# Shaping a minibinder against ElaA

A histidine marks this site on the protein ElaA. It sits in a loop, where the first and third helices of a 67-residue minibinder gather around it. Every structure and effect described here is a model's prediction, plausible but untested by experiment.

Target: MSSSSSHSLSLRWQCLRFEQLSTTQLYALLRLRSDVFVVEQQCAYPELDGKDVLPGVLHLLGSTDDAALAAYLRVLPPGVSYSEPSIGRVVIAAAQRGHGFAHALLREGLRVMQQHWPASAVQLGAQSHLQAFYAAHGFTPSSAVYLEDGIPHIDMLRRADAATQEPA

Starting binder: QTEREEELEKLQLASRIFYNVASEYADGEDTEELRKAFQKLIEEYSDDEELREILQQYLQMYLKQFQ

Predicted structure:
Amino acid sequence: MSSSSSHSLSLRWQCLRFEQLSTTQLYALLRLRSDVFVVEQQCAYPELDGKDVLPGVLHLLGSTDDAALAAYLRVLPPGVSYSEPSIGRVVIAAAQRGHGFAHALLREGLRVMQQHWPASAVQLGAQSHLQAFYAAHGFTPSSAVYLEDGIPHIDMLRRADAATQEPA
Amino acid sequence: QTEREEELEKLQLASRIFYNVASEYADGEDTEELRKAFQKLIEEYSDDEELREILQQYLQMYLKQFQ
Repeated sequence: MSSSSSHSLSLRWQCLRFEQLSTTQLYALLRLRSDVFVVEQQCAYPELDGKDVLPGVLHLLGSTDDAALAAYLRVLPPGVSYSEPSIGRVVIAAAQRGHGFAHALLREGLRVMQQHWPASAVQLGAQSHLQAFYAAHGFTPSSAVYLEDGIPHIDMLRRADAATQEPA
Repeated sequence: QTEREEELEKLQLASRIFYNVASEYADGEDTEELRKAFQKLIEEYSDDEELREILQQYLQMYLKQFQ
């Protein structure tokens, strides 16, 4: 049936370890991260930080029906950046913004993390201007504001009991 | 040294201000109402140009990244 999804704006999700990524998927996610975090945000820093290849790290890819990568985040297991499992590299391709994909991406990421660490809190370091986005998913500030690569950041935590709350 | 402490205090204040305004629009896709609320709030800080610039930068980055 060709009528069901050719005009849909929903994404197909794949959650993959580094060794499960095809070379094409790896190139696509790194290009997306570089295009946004380095080029669009005009921030020169070592965006490839060595964590992508570590055991237990998960790459969550959201693709359109025509297989274009639209959404991505990285899940780090406990002990890599924080004692809690954490989310980072939350990004939407510029051409795919405005469709609610950022909220869908974070919901899917939290679902994946619930499957892997069902009783755990979730940690992240947020750019300060994005606090309200993460707060809509149950995150609250857990540090003071700090500068990272010249950009204001704040750590945010989603407690395990927030997993029983329905996102707004 | 004192300048650094004042910068971090301004960033902390800007973070709280922006968060409070943006959380009232926490379902997040009503960018015109957020922009209007934010413009009104910035006028309340007309005597602190540095704070206003930080807040305007936060708004632009927020709208650019997830609009």

That histidine is the target's His129. Each mutant is made from the best design so far, the baseline, and compared with it. Swaps are always in the binder.

## Mutant 1

Q: What do Leu11Met, Ser15Thr, Tyr58Asn and Lys64Asp do?

A: The mutant is less likely to bind, by the model, and has no reliable placement. Asn58 is too small to match the ring that lay against the target's Ser128, His129 and Pro152, and Asp64 could repel the target's Glu40. Either might contribute.

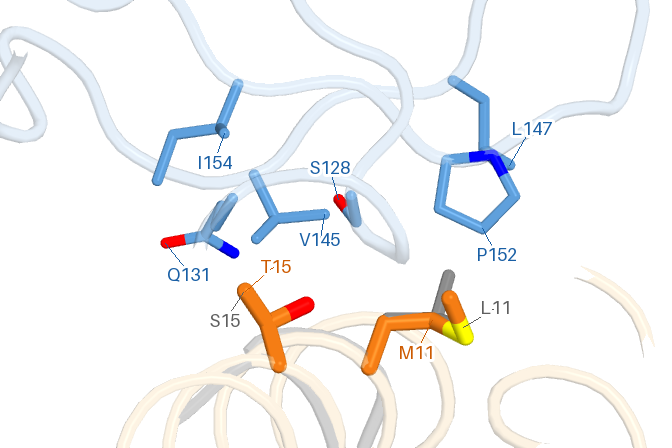
Leu11Met and Ser15Thr, overlaid on the earlier pose near Gln131 and Leu147, with old side chains gray, new ones orange and target residues blue. Only one of the repeated predictions is pictured each time, with dashes for its possible hydrogen bonds; the text follows the consensus of the predictions, so the two can differ.

## Mutant 2

Q: How about Leu11Tyr, Tyr19Phe, Glu29Arg and Phe66Val?

A: This is a far better predicted binder, and all four swaps enter the baseline. In helix 1, Tyr11 keeps the target's Leu147 and Pro152, perhaps covering them more broadly. Phe19 still meets the target's Gln131, Ala132 and Ala135, a mostly nonpolar patch that may have little use for a hydroxyl.

Val66 retains only the target's Phe133, losing Ala102 and Leu130, and Arg29 makes no lasting contact. The binder's Ala26 gains a backbone hydrogen bond to the target's His103, while the binder's Gln65 loses its bond to His129. No single swap can take the credit.

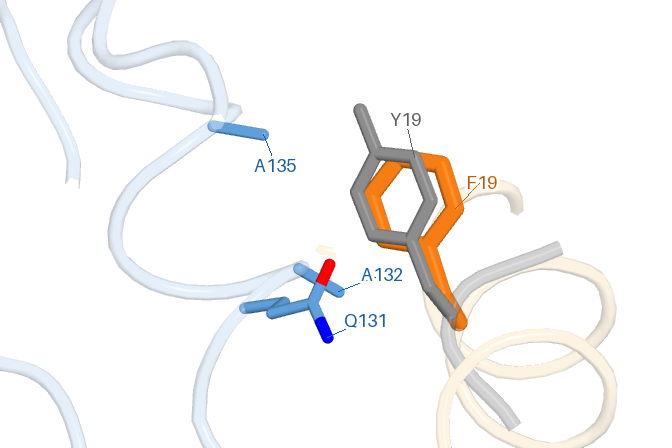
Tyr19Phe beside the target's Gln131, Ala132 and Ala135.

## Mutant 3

Q: What comes of Met61Gly and Gln67Met?

A: Predicted binding is much poorer. Met67 preserves the backbone bond to the target's Gly98, but Gly61 only grazes His129, where methionine rested. Glycine may also loosen helix 3.

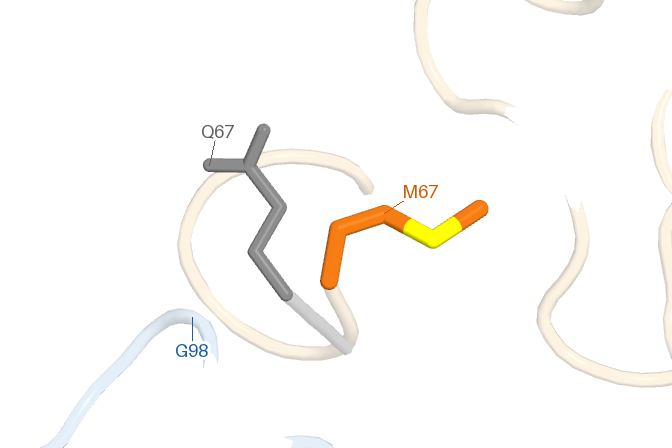
Gln67Met by the target's Gly98.

## Mutant 4

Q: Where do Ala26Val and Leu63Ile lead?

A: The predicted chance of binding is about unchanged, so the baseline stays. Val26 keeps the backbone bond to the target's His103 and adds contact with Ala132 and Ala136, without evident benefit. Position 63 has no lasting partner either way.

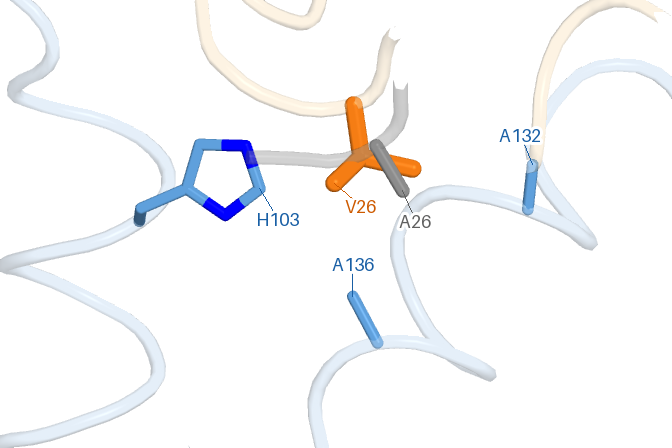
Ala26Val near the target's His103, Ala132 and Ala136.

## Mutant 5

Q: What happens with Gln12Tyr, Tyr58Arg, Tyr62Arg and Gln67Trp?

A: The model finds binding far less likely and cannot settle on a pose. Both tyrosines lay against the target's His129, and flexible, charged arginines probably replace them poorly. Also gone is the glutamine that hydrogen-bonded to the target's Val145 backbone.

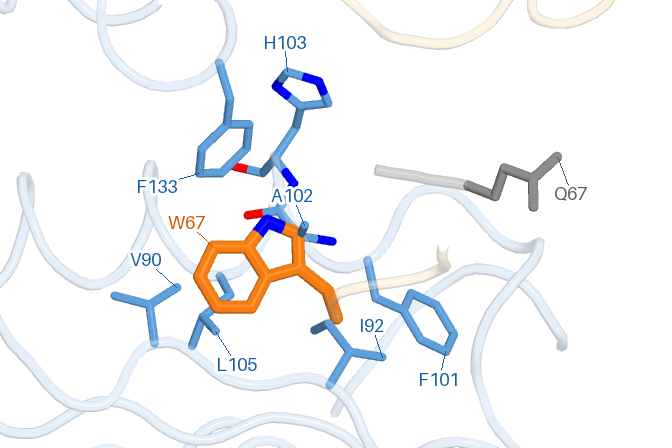
Gln67Trp, overlaid on the earlier pose near the target's Phe101, Ala102 and His103.

## Mutant 6

Q: And Tyr58Ala with Gln65Tyr?

A: They make a much poorer predicted binder, with no dependable pose. Alanine cannot cover the target's Ser128 and His129 as Tyr58 did, and a ring at 65 may crowd the target's Leu130.

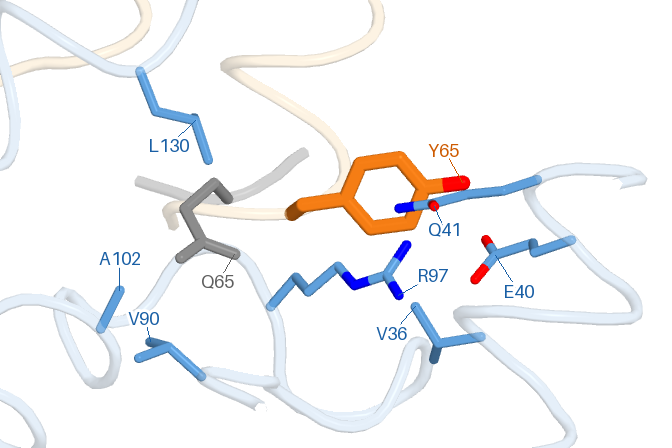
Gln65Tyr near the target's Glu40, Arg97 and Leu130.

## Mutant 7

Q: What follows from Phe18Tyr and Ala26His?

A: Binding becomes far less likely, by the model, and the placement is uncertain. Phe18 leaned on the target's His129, where an added hydroxyl may not fit. Alternatively, histidine may be awkward in the binder loop by the target's His103.

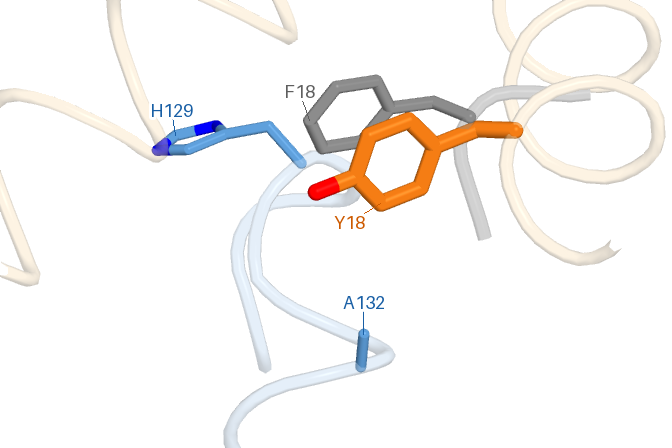
Phe18Tyr, overlaid on the earlier pose beside the target's His129 and Ala132.

## Mutant 8

Q: How do Glu7Gln, Leu8Phe, Gln12Tyr and Lys64Arg fare?

A: The result is a far poorer predicted binder that the model cannot place reliably. Arginine keeps the charge with which Lys64 paired with the target's Glu40. Suspicion falls more on the new rings, which may crowd the target's Val145, Tyr146 and Leu147, where Gln12 and Leu8 fitted.

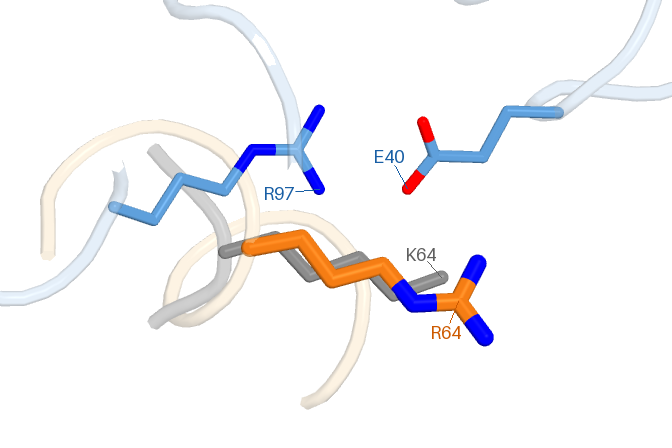
Lys64Arg by the target's Glu40 and Arg97.

## Mutant 9

Q: What about Gly28Ala and Tyr62Phe?

A: By the model, this mutant is much less likely to bind. Phe62 keeps the target's His129 but loses Leu130 and Phe133, suggesting that the hydroxyl helps seat the ring. Ala28 loses glycine's faint contact with the target's His103 and may strain the loop.

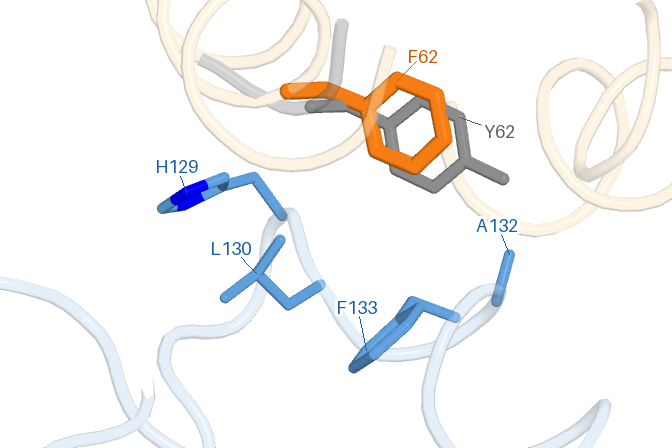
Tyr62Phe among the target's His129, Leu130 and Phe133.

## Mutant 10

Q: What is the effect of Glu7Ala, Gln12Leu, Ala26Met and Gln67Asn?

A: Predicted binding falls sharply, leaving no trustworthy pose. Leucine's side chain cannot make Gln12's hydrogen bond to the target's Val145, a plausible cost. Glu7 only brushed the target, while positions 26 and 67 bonded through their backbones.

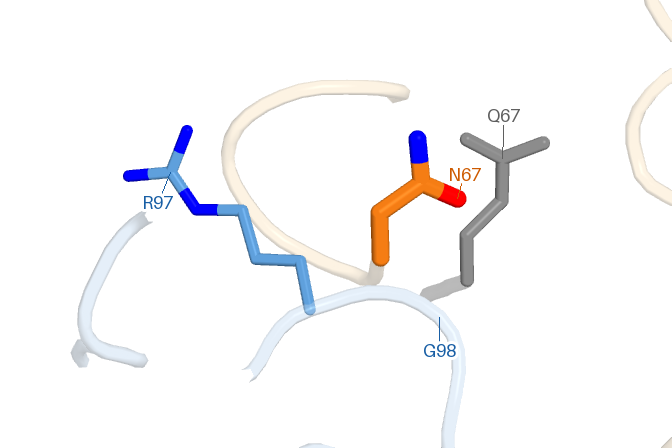
Gln67Asn beside the target's Arg97 and Gly98.

## Mutant 11

Q: How do Tyr11Lys and Ala26Gly compare?

A: They give a far poorer predicted binder. The contacts do not explain it: Lys11 still meets the target's Leu147 and Pro152 and adds a bond to Gly150's backbone, while Gly26 holds the target's His103. A charge on a greasy patch or a floppier loop might be responsible.

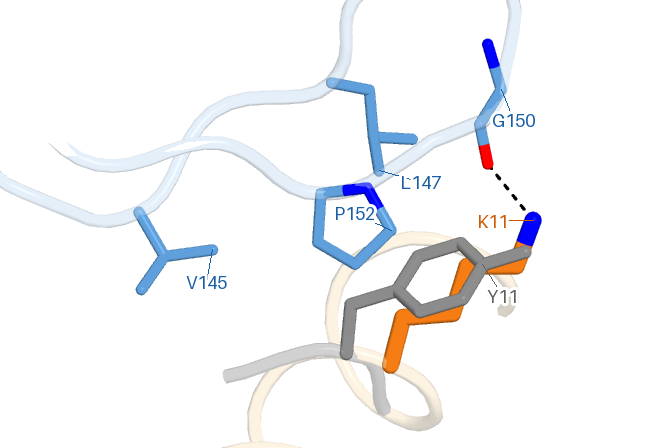
Tyr11Lys near the target's Leu147, Gly150 and Pro152.

## Mutant 12

Q: What do Ser15Thr and Lys64Asn bring?

A: The pair is more likely to bind, by the model, and both swaps join the baseline. Thr15 trades serine's hydrogen bond to the target's Ser128 for close contact with Ser128 and Val145, plausibly through its extra methyl. Asn64 gives up the salt bridge to the target's Glu40 but keeps the backbone bond to Arg97.

The binder's Asp27 gains a backbone bond to the target's His103, and the binder's Gln65 regains its bond to His129. Ser15Thr also appeared in mutant 1, so its company seems to matter.

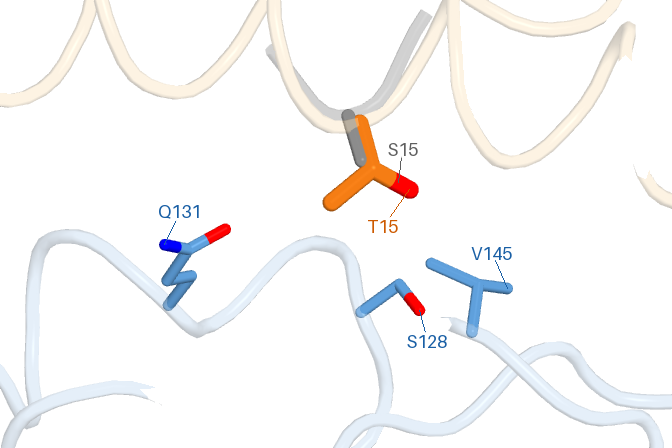
Ser15Thr among the target's Ser128, Gln131 and Val145.

## Mutant 13

Q: What happens with Arg4Glu, Gly28Ser, Val66Phe and Gln67Arg?

A: Binding is predicted to be much less likely. Phe66 recovers the target's Ala102 and Leu130, but the binder's Tyr62 loses Leu130, perhaps displaced. Arg67 no longer rests against the target's like-charged Arg97. Asp27's bond to the target's His103 disappears as its neighbour becomes serine, and position 4 remains without a partner.

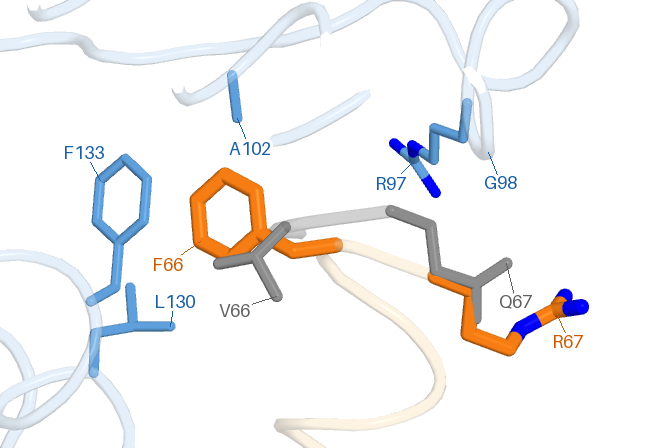
Val66Phe and Gln67Arg near the target's Arg97, Leu130 and Phe133.

## Mutant 14

Q: Where do Glu7Trp and Thr15Ile take the design?

A: It becomes a much poorer predicted binder, with no clear placement. Isoleucine lacks threonine's hydroxyl and may be too large between the target's Ser128 and Val145. Tryptophan also adds bulk where Glu7 just skimmed the target's Leu147.

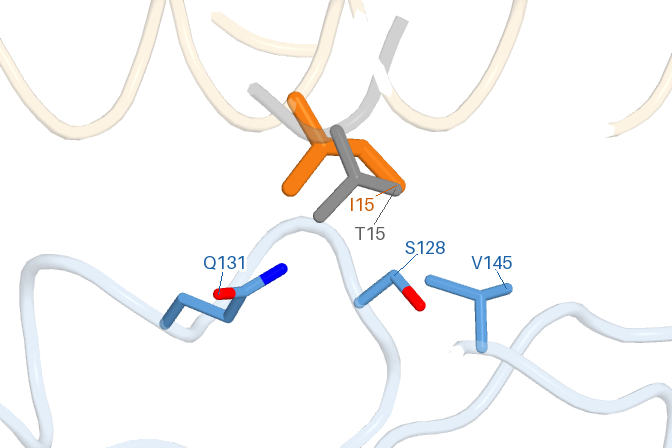
Thr15Ile beside the target's Ser128, Gln131 and Val145.

## Mutant 15

Q: How about Ala26Pro, Tyr62Met, Asn64Val and Val66Tyr?

A: The model rates binding far less likely and finds no convincing pose. Proline could distort the loop bonded to the target's His103, and Met62 removes a ring from His129 and Leu130. Val64 suits a helix poorly, while Tyr66 may crowd the target's Phe133.

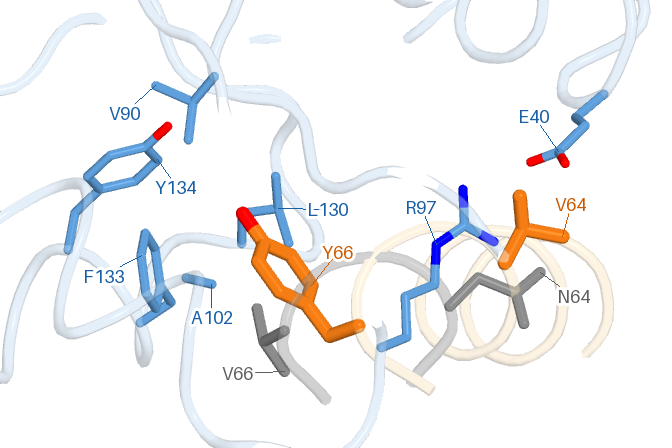
Val66Tyr and Asn64Val near the target's Arg97, Leu130 and Phe133.

## Mutant 16

Q: What comes of Tyr11Gln and Gln12Lys?

A: Together they yield a far poorer predicted binder. Gln11 keeps the target's Pro152 but loses Leu147, and Lys12 touches the target's Val145 without bonding to its backbone. The binder's Tyr58 also slips off the target's Ser128. New contacts from the binder's Leu8, Thr15 and Gln67 apparently cannot compensate.

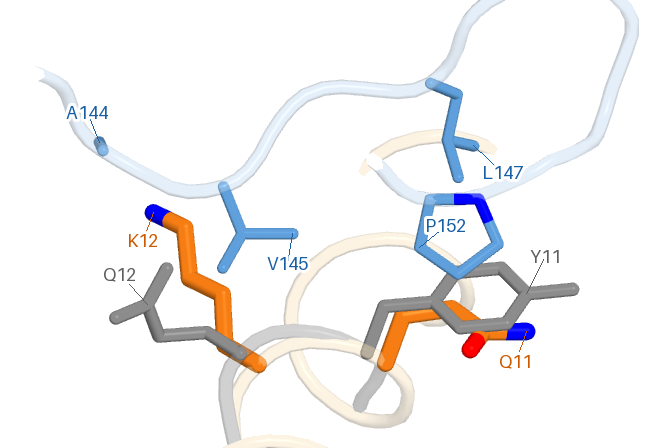
Tyr11Gln and Gln12Lys along the target's Val145, Leu147 and Pro152.

## Mutant 17

Q: What do Thr15Ser and Tyr58Val do?

A: This mutant is much less likely to bind, by the model, and its pose is unresolved. Earlier baselines accommodated Ser15, so the likelier cause is valine, too short to span the target's Ser128, His129 and Pro152.

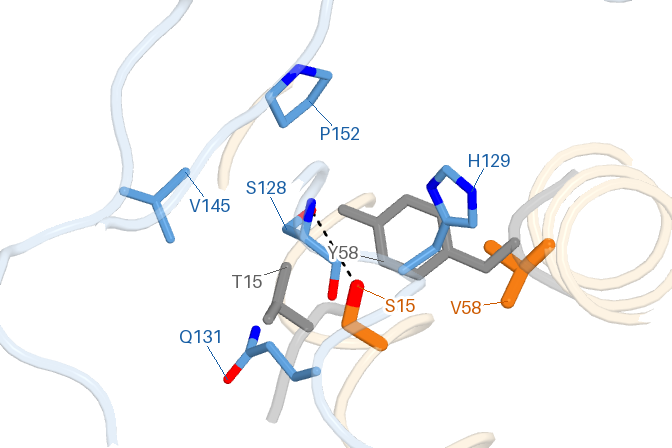
Thr15Ser and Tyr58Val near the target's Ser128, His129 and Pro152.

## The resulting design

Mutant 12 is the best overall, a far better predicted binder than the start, with a confidently modelled interface. It carries Leu11Tyr, Ser15Thr, Tyr19Phe, Glu29Arg, Lys64Asn and Phe66Val.

Final binder: QTEREEELEKYQLATRIFFNVASEYADGRDTEELRKAFQKLIEEYSDDEELREILQQYLQMYLNQVQ

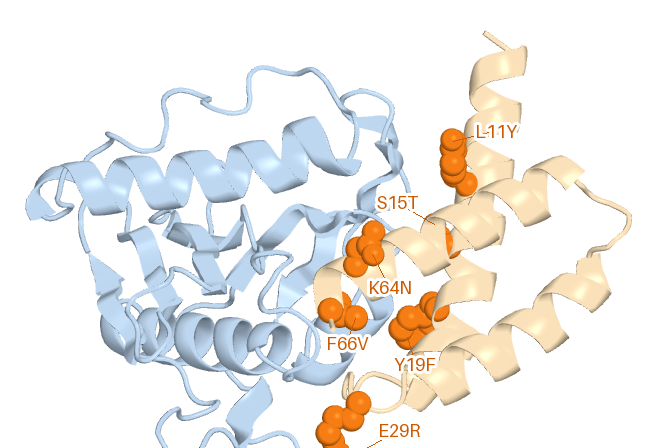
The final complex, target pale blue and binder pale orange, with side chains that differ from the start as orange spheres.

## What ElaA wants from a binder

Swaps always came in groups, so these preferences are inferences. The predictions favor surrounding the target's His129 with the binder's Phe18, Tyr58, Met61 and Tyr62, plus Gln65 as a hydrogen-bonding partner.

Along helix 1, they favor nonpolar surface from Leu8 and Tyr11 over the target's Leu147, Gln12 bonding to the Val145 backbone, a small hydroxyl-bearing residue at 15, and Phe19 against the target's Ala132 and Ala135. At the far end of helix 3, a compact Val66 suits the target's Phe133. Backbone bonds run from binder positions 26 and 27 to His103, 64 to Arg97, and 67 to Gly98. The salt bridge to the target's Glu40 appears dispensable.

The predictions argue against replacing Tyr58, Tyr62, Gln12 or the loop's Gly28, and against lysine or glutamine at 11. Extra contacts alone do not make a better predicted binder.